User: Which surface of the target does this nanobody cover? The target is an antibiotic biosynthesis monooxygenase from Halobacteria.

Target sequence: MSGNGADDGDDLIVRVWHGWTDPEDADAYEQFLADPDDGLLATMSGEGFLGSDLLRRDAGEEVEFVTQIWFSNYDAVREFAGENYENAHVPEPARELLARWDDEATHYHCRASQRR

Starting nanobody: QVQLVETGGGLVQPGGSLRLSCTASGFDFEDAIMNWVRQAPGKGLEWLSRIYEIIGSIKYADSVKGRFTISRDNAKNTLYLQMNSLQPDDTAVYFCARGFILDDGKVPRKVSWGQGTQVTVSS

A model of the two together, with the target as the first chain:
Amino acid sequence: MSGNGADDGDDLIVRVWHGWTDPEDADAYEQFLADPDDGLLATMSGEGFLGSDLLRRDAGEEVEFVTQIWFSNYDAVREFAGENYENAHVPEPARELLARWDDEATHYHCRASQRR
Amino acid sequence: QVQLVETGGGLVQPGGSLRLSCTASGFDFEDAIMNWVRQAPGKGLEWLSRIYEIIGSIKYADSVKGRFTISRDNAKNTLYLQMNSLQPDDTAVYFCARGFILDDGKVPRKVSWGQGTQVTVSS
Repeated sequence: MSGNGADDGDDLIVRVWHGWTDPEDADAYEQFLADPDDGLLATMSGEGFLGSDLLRRDAGEEVEFVTQIWFSNYDAVREFAGENYENAHVPEPARELLARWDDEATHYHCRASQRR
Repeated sequence: QVQLVETGGGLVQPGGSLRLSCTASGFDFEDAIMNWVRQAPGKGLEWLSRIYEIIGSIKYADSVKGRFTISRDNAKNTLYLQMNSLQPDDTAVYFCARGFILDDGKVPRKVSWGQGTQVTVSS
């Protein structure tokens, strides 16, 4: 079922979410998410899941992380996040490492992409 | 209040086996990352294993891979470590820990610990 009602099922959807750690917790949070063997992002799977990016910005008193999770369509987003998909579910280990985070994730249609 | 209590340590001969238990309370055990860590006499902390049920993952340090098995029983809020083929250099205090621990043994300040159980491997 399309999320926007138009015949635009070709657009990829990116789910963008922000979290911040104190500097001393940043490396642990990054590894929790991105460890190649058992990181939360590295072990994601599912039909319509296409991949993720983890972005980090060290800003002195805090470190900002942005997750970008790529989906083939909004049905895949709903499989991942449920029907109220804009709400962010923050797992317990992440809550212990993050100092603050956004209550919601923002979703965008990917209209163009040039890499290389 | 987070509480972690390790049991099952003791004296064992080389080549022997022990099973450690860690009973947990004060947090959502099923959603937590749980770890085993040890400290040998005169040495720093050595991370051994973690289990995170949300993603169904288990990880082991190379030093124990193949000999130790981490598991959990969510109905009992209990974490286990089955230790086989024990050798004298496995002698240590073994700790149960809640939270993410870096592979190099650095521990974030928000990690919760048990008080540990002594394992001694000796002839």

Model: It covers two helical stretches and nearby loops, where acidic side chains surround nonpolar ones such as the target's Ala28, Phe32, Pro93 and Leu97. All structures and binding outcomes here are predicted, not measured. Numbering runs sequentially along each chain, without an antibody scheme, and each round edits the best design so far and is compared with it.

User: The first round changes the binder's phenylalanine 27 to leucine, in CDR1, where the ring only grazes the target's Glu92. Is binding diminished?

Model: No, predicted binding is about the same. Leucine makes no lasting contact, and the binder's Lys110 loses its hydrogen bond to the backbone of target Glu96. The ring probably contributes little to the interface. The starting design stays.

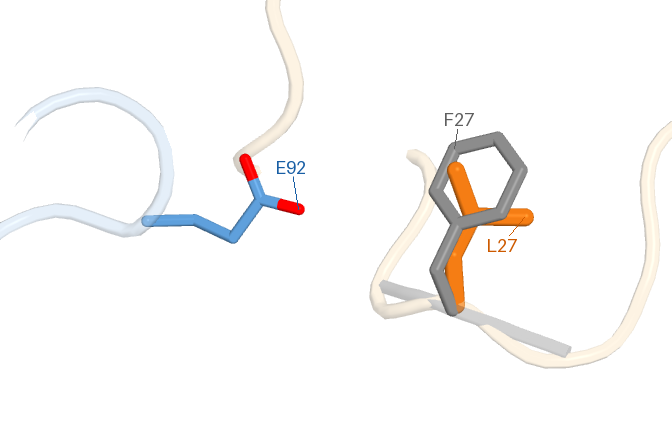
Phenylalanine 27 (gray) to leucine (orange), with the target's Glu92 in blue. The close-ups each come from a single predicted structure, whose polar contacts are dashed; the text goes by what most predictions agree on, which may be fewer bonds.

User: In CDR2, Lys59 forms salt bridges with the target's Asp35 and Asp37 and rests against Asp38. Is lysine 59 to tyrosine worth synthesizing for tighter binding?

Model: No, it is predicted to bind far worse, so lysine stays. No reliable bound arrangement emerges, leaving no new contacts to describe. This acidic loop probably needs the positive charge that tyrosine lacks.

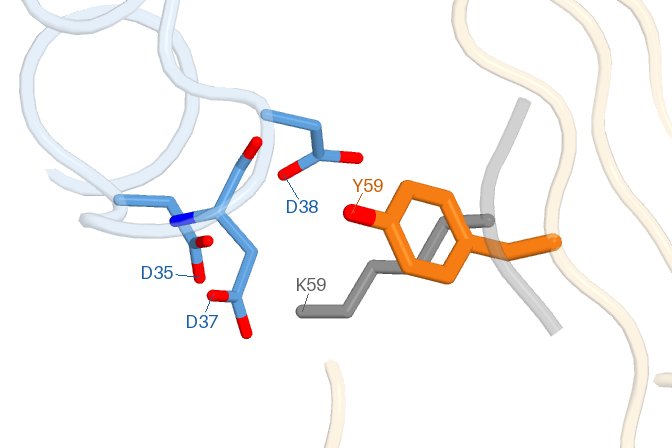
Lysine 59 to tyrosine, with the target's Asp35, Asp37 and Asp38.

User: Ile55, also in CDR2, brushes the target's Asp38, Leu40 and Thr43. Does isoleucine 55 to arginine make a stronger binder?

Model: Yes, stronger in the prediction, and it becomes the best design so far. Arginine lies against target Leu40 and hydrogen bonds to its backbone. The binder's Lys59 also settles against target Asp37, while its Lys110 loses the bond to target Glu96. Arginine's length and hydrogen bond donors likely let it engage a loop that isoleucine hardly reaches.

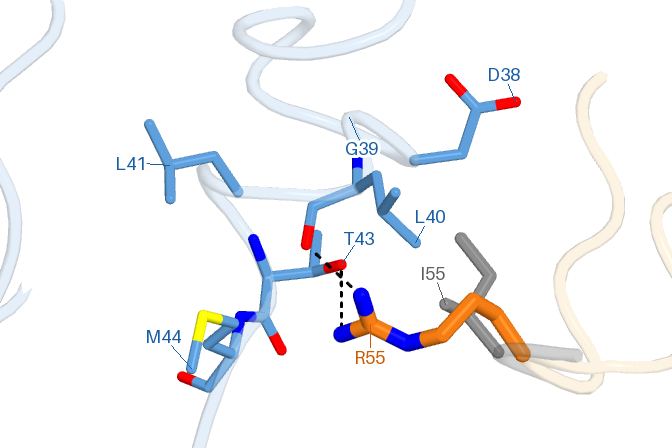
Isoleucine 55 to arginine, with target residues including Asp38, Leu40 and Thr43.

User: In CDR3, Leu102 sits against the target's Ala28 and Gln31. Describe the predicted consequence of leucine 102 to lysine.

Model: Decline. Lysine touches the same residues, but binder Tyr52 loses contact with target Phe32, and binder Pro108 with target Leu97. A long, charged side chain may unsettle the surrounding nonpolar fit, even on an acidic target. Leucine is kept.

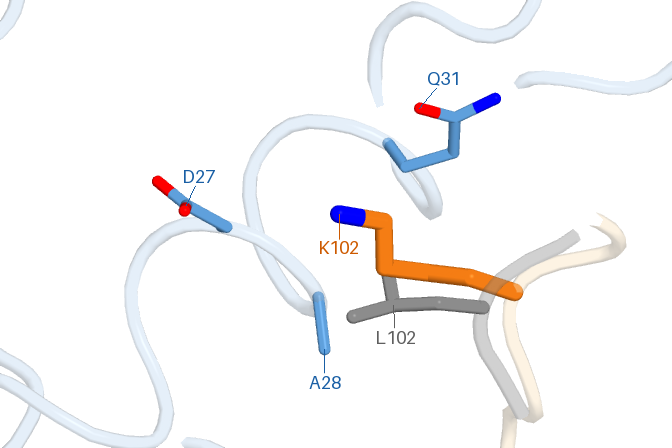
Leucine 102 to lysine, with the target's Asp27, Ala28 and Gln31.

User: Tyr52 in CDR2 leans on the target's Phe32 and Pro93. Judge tyrosine 52 to asparagine: does binding drop?

Model: Yes, predicted binding drops, so tyrosine stays. Asparagine only skims the target's Phe32 and Asp38. The binder's Ile54 picks up contacts with target Phe32, Leu40 and Pro91, but these apparently cannot replace a broad aromatic ring on this nonpolar patch.

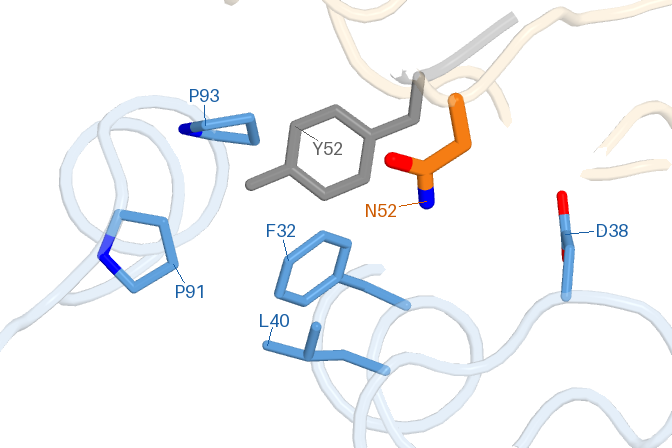
Tyrosine 52 to asparagine, with target residues including Phe32, Asp38 and Pro93.

User: Asp103 in CDR3 hydrogen bonds to the target's Gln31 and lies near the like charge of its Asp35. Is aspartate 103 to tyrosine a gain-of-affinity edit?

Model: No, it reduces predicted affinity, and aspartate remains. Tyrosine meets target Asp35 and hydrogen bonds to it, but the Gln31 bond goes, as does the bond from binder Arg55 to target Leu40. Those losses may outweigh the relief from repulsion.

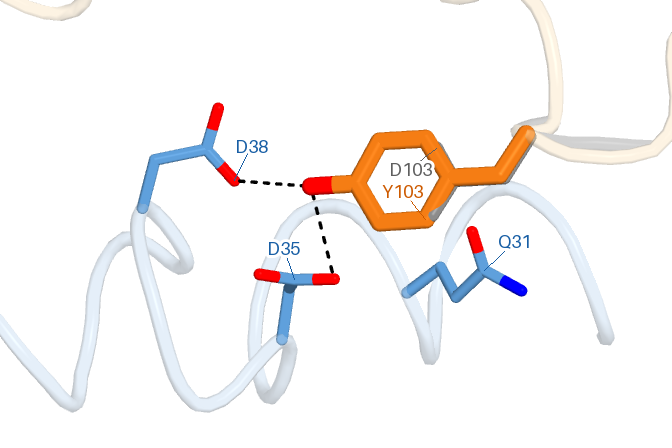
Aspartate 103 to tyrosine, with the target's Gln31, Asp35 and Asp38.

User: The binder's Asp31, in CDR1, now has only glancing contact with the target's Glu92 and Pro93. Does aspartate 31 to glycine diminish binding?

Model: No, predicted binding is enhanced, and glycine is carried forward. It too only grazes those residues. Elsewhere, binder Asp103 adds packing and a backbone hydrogen bond with target Gln31, and binder Arg109 settles against target Glu24. Binder Tyr52 loses contact with target Phe32, and binder Arg98 its salt bridge to Glu92. These mixed shifts offer no clear explanation, though removing a negative charge near Glu92 may help.

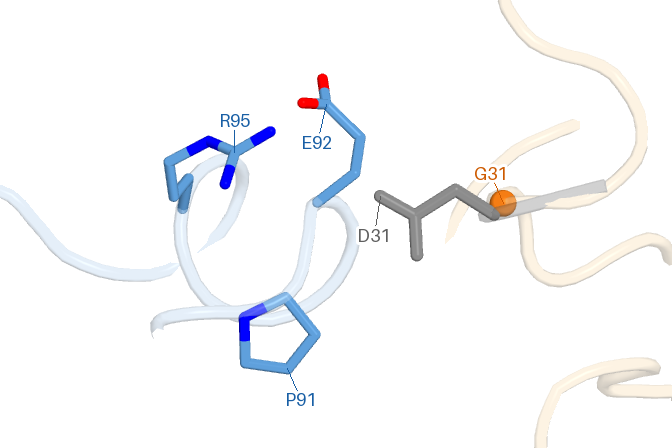
Aspartate 31 to glycine, with the target's Pro91, Glu92 and Arg95.

User: Pro108 in CDR3 rests on the target's Leu97. Is proline 108 to asparagine worth making if I want tighter binding?

Model: Probably not; predicted binding looks unchanged, so proline stays. Asparagine just brushes the target's Asp25, Ala28 and Leu97. Binder Lys110 gains a salt bridge to target Asp25 and a hydrogen bond to the Glu96 backbone. However, binder Asp103 loses its added contacts with target Gln31, and binder Asp28 nears the like charge of target Glu92. The gains and losses may cancel.

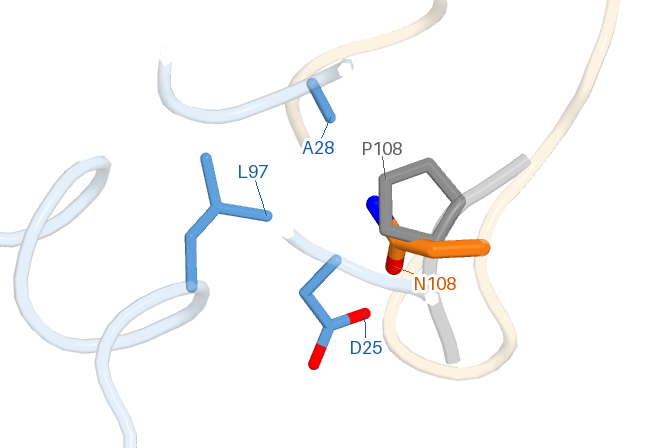
Proline 108 to asparagine, with the target's Asp25, Ala28 and Leu97.

User: Arg98 in CDR3 forms a salt bridge with the target's Glu96. Does arginine 98 to tyrosine give a stronger binder?

Model: No, it is predicted to be a far weaker one, and arginine is kept. Tyrosine gives up the bridge to lie against target Glu92 and hydrogen bond with it, while binder Asp103 loses its backbone bond with target Gln31. The bulky ring may fit poorly, though this round cannot separate shape from charge.

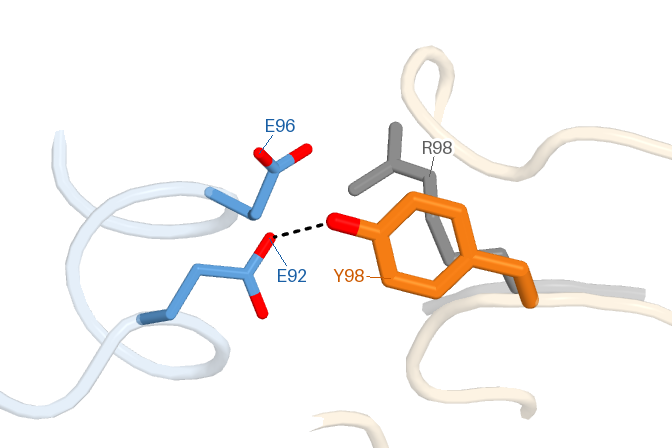
Arginine 98 to tyrosine, with the target's Glu92 and Glu96.

User: Arg109 in CDR3 makes salt bridges with the target's Asp22, Glu24 and Asp25, and presses against Glu24. What is predicted for arginine 109 to serine?

Model: Improvement. The salt bridges go, but serine hydrogen bonds to target Asp25 through both side chain and backbone, and binder Pro108 gains contact with target Ala28. A small residue probably lets the loop sit closer, and salt bridges exposed to water are often worth little. This is now the best design so far.

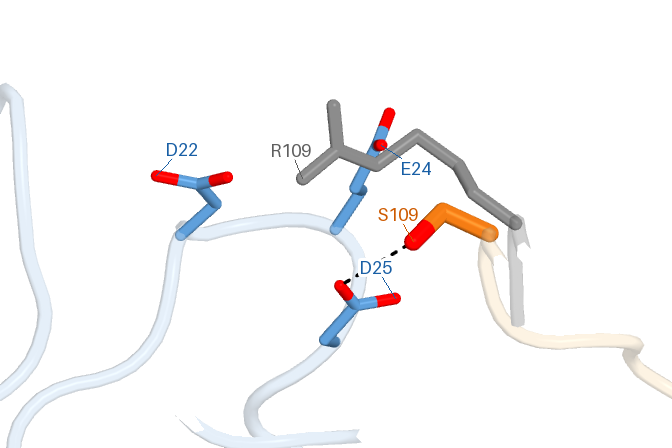
Arginine 109 to serine, with the target's Asp22, Glu24 and Asp25.

User: The binder's Arg98 still pairs with the target's Glu96. Judge arginine 98 to histidine: does binding drop?

Model: No, it holds steady in the prediction, and with no gain, arginine stays. Histidine trades the salt bridge for a hydrogen bond to target Glu92. The bridge therefore looks dispensable, which suggests that tyrosine's trouble lies in its size or shape.

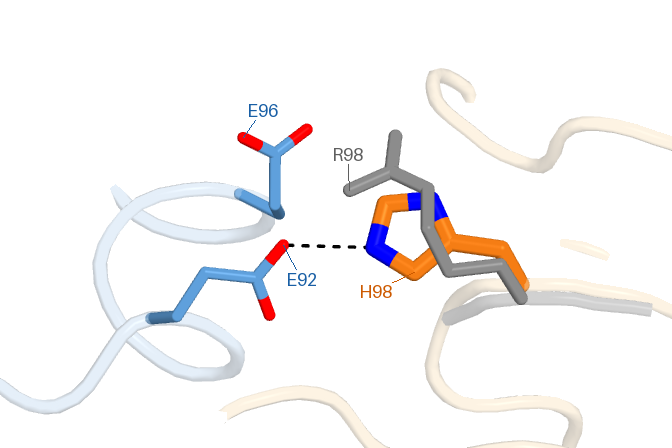
Arginine 98 to histidine, with the target's Glu92 and Glu96.

User: Arg50 in CDR2 has salt bridges to the target's Asp35 and Asp38. Does arginine 50 to asparagine raise affinity?

Model: No, it sharply reduces predicted affinity, so arginine remains. Asparagine has no stable contact with the target. Binder Lys59 gains a salt bridge to target Asp38, but loses its bridge to Asp35 and its packing against Asp35 and Asp37. It seems that lysine alone cannot satisfy this acidic loop.

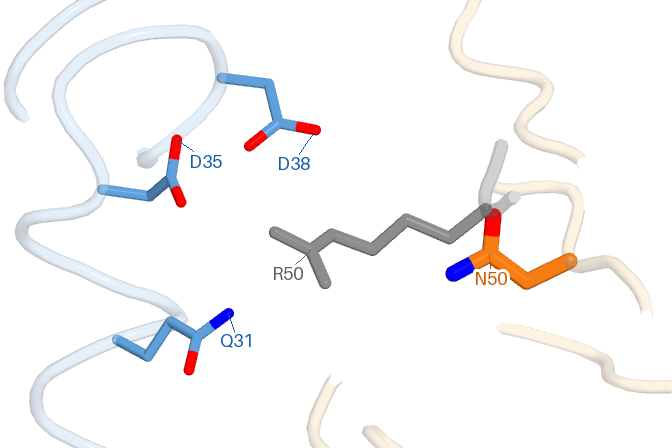
Arginine 50 to asparagine, with the target's Gln31, Asp35 and Asp38.

User: The binder's Pro108 now nestles against the target's Ala28 and Leu97. Is binding diminished by proline 108 to serine?

Model: Yes, predicted binding is diminished, and proline is kept. The new serine hydrogen bonds to target Asp25, and binder Lys110 forms a salt bridge there. But the nonpolar contacts disappear, along with binder Ser109's bonds to Asp25. Proline's rigidity may be what holds its neighbor in place.

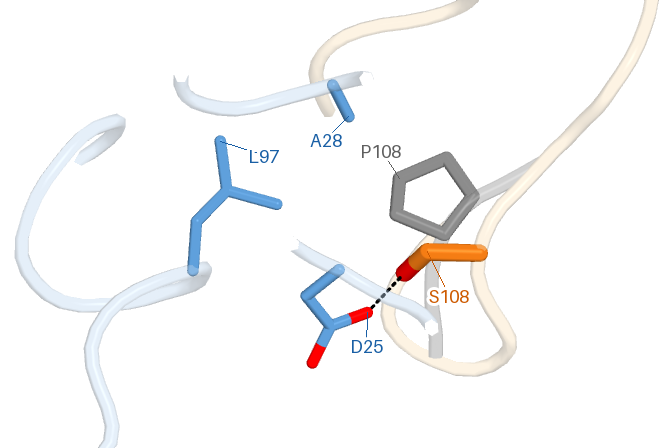
Proline 108 to serine, with the target's Asp25, Ala28 and Leu97.

User: At that same contact with the target's Ala28 and Leu97, is proline 108 to valine worth synthesizing?

Model: No, it is expected to bind far worse, so proline stays. Valine only skims the target's Asp25, Ala28 and Leu97, and binder Ser109 again loses its bonds to Asp25, although binder Lys110 bonds to the backbone of target Glu96. Loop shape seems to matter more than nonpolar character alone. Asparagine may be tolerated in the earlier round because that design has Arg109, with no serine bonds to lose.

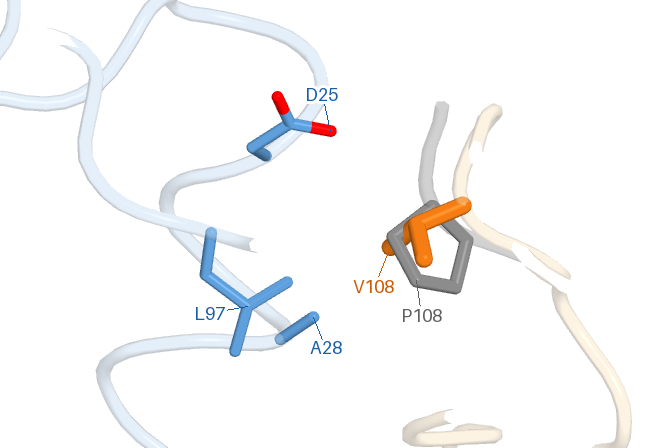
Proline 108 to valine, with the target's Asp25, Ala28 and Leu97.

User: Phe100 in CDR3 lies across the target's Ala28, Gln31 and Phe32. Is the phenylalanine 100 to leucine variant a stronger binder?

Model: No, it is predicted to be far weaker, with no dependable placement on the target. Leucine is nonpolar too, but probably lacks the broad, flat face needed to cover this part of the helix. Phenylalanine is retained.

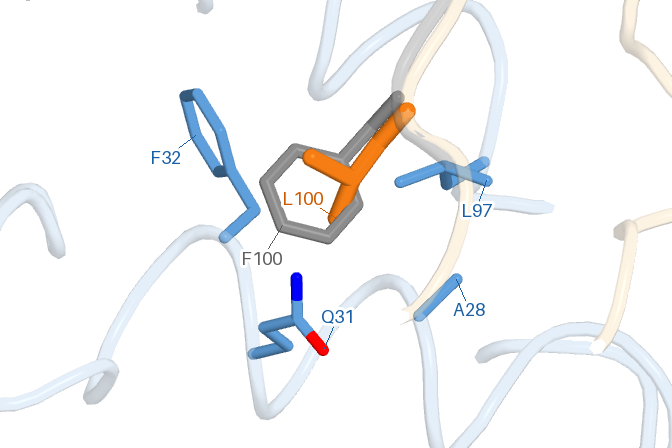
Phenylalanine 100 to leucine, with the target's Ala28, Gln31, Phe32 and Leu97.

User: Leu102 in CDR3 now touches the target's Asp27 and Ala28. Give me a verdict on the predicted effect of leucine 102 to valine.

Model: Decline. Valine keeps the Ala28 contact but misses Asp27, and binder Asp103 loses its hydrogen bond to target Gln31. The shorter side chain probably reaches less well, and lysine's result suggests that length alone is not enough either. Leucine stays.

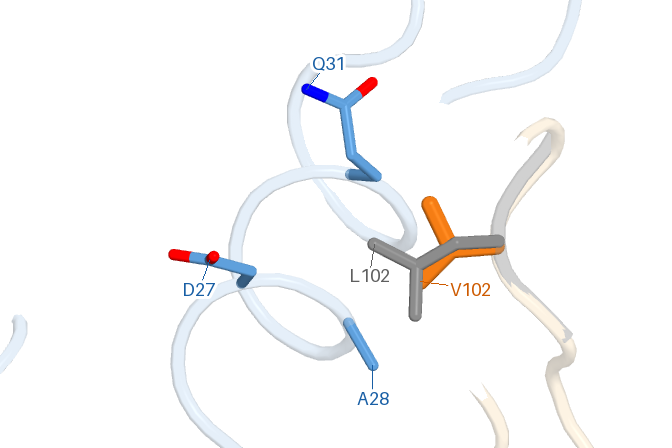
Leucine 102 to valine, with the target's Asp27, Ala28 and Gln31.

User: Which design is best overall, and what does this target want from a binder?

Model: The best combines isoleucine 55 to arginine, aspartate 31 to glycine and arginine 109 to serine. It is predicted to bind far better than the start, with a confidently modelled interface.

Final nanobody: QVQLVETGGGLVQPGGSLRLSCTASGFDFEGAIMNWVRQAPGKGLEWLSRIYEIRGSIKYADSVKGRFTISRDNAKNTLYLQMNSLQPDDTAVYFCARGFILDDGKVPSKVSWGQGTQVTVSS

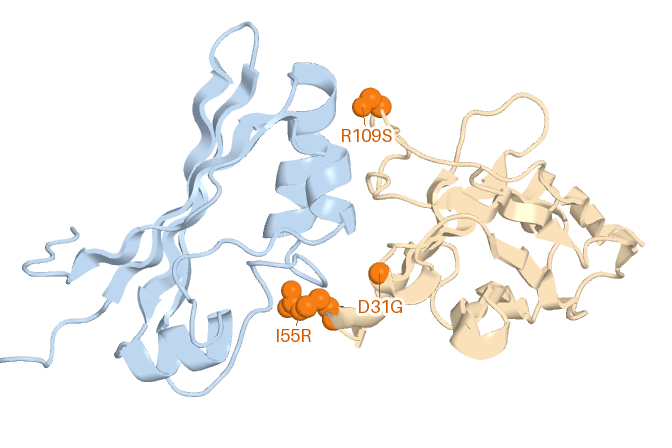
The final complex, with the target in pale blue, the binder in pale orange and the side chains that differ from the start as orange spheres.

The predictions favor positive side chains at binder positions 50 and 59, facing the target's Asp35, Asp37 and Asp38, and an arginine at 55 that hydrogen bonds to target Thr43 and the Leu40 backbone. Over the helices they favor the binder's aromatic Phe100 and Tyr52 and nonpolar Leu102, alongside Ile33, which is untested. Rigid Pro108 followed by small, polar Ser109 suits the surface around target Asp25, Ala28 and Leu97. Binder position 31 fares better with glycine than aspartate, and 98 accepts arginine or histidine.

They disfavor removing the charges at binder positions 50 and 59, shrinking the residues at 52, 100 or 102, putting tyrosine at 98 or 103, and replacing the proline beside Ser109. Positive charge appears to pay only in particular places on this acidic target: lysine loses to leucine at 102, and arginine to serine at 109.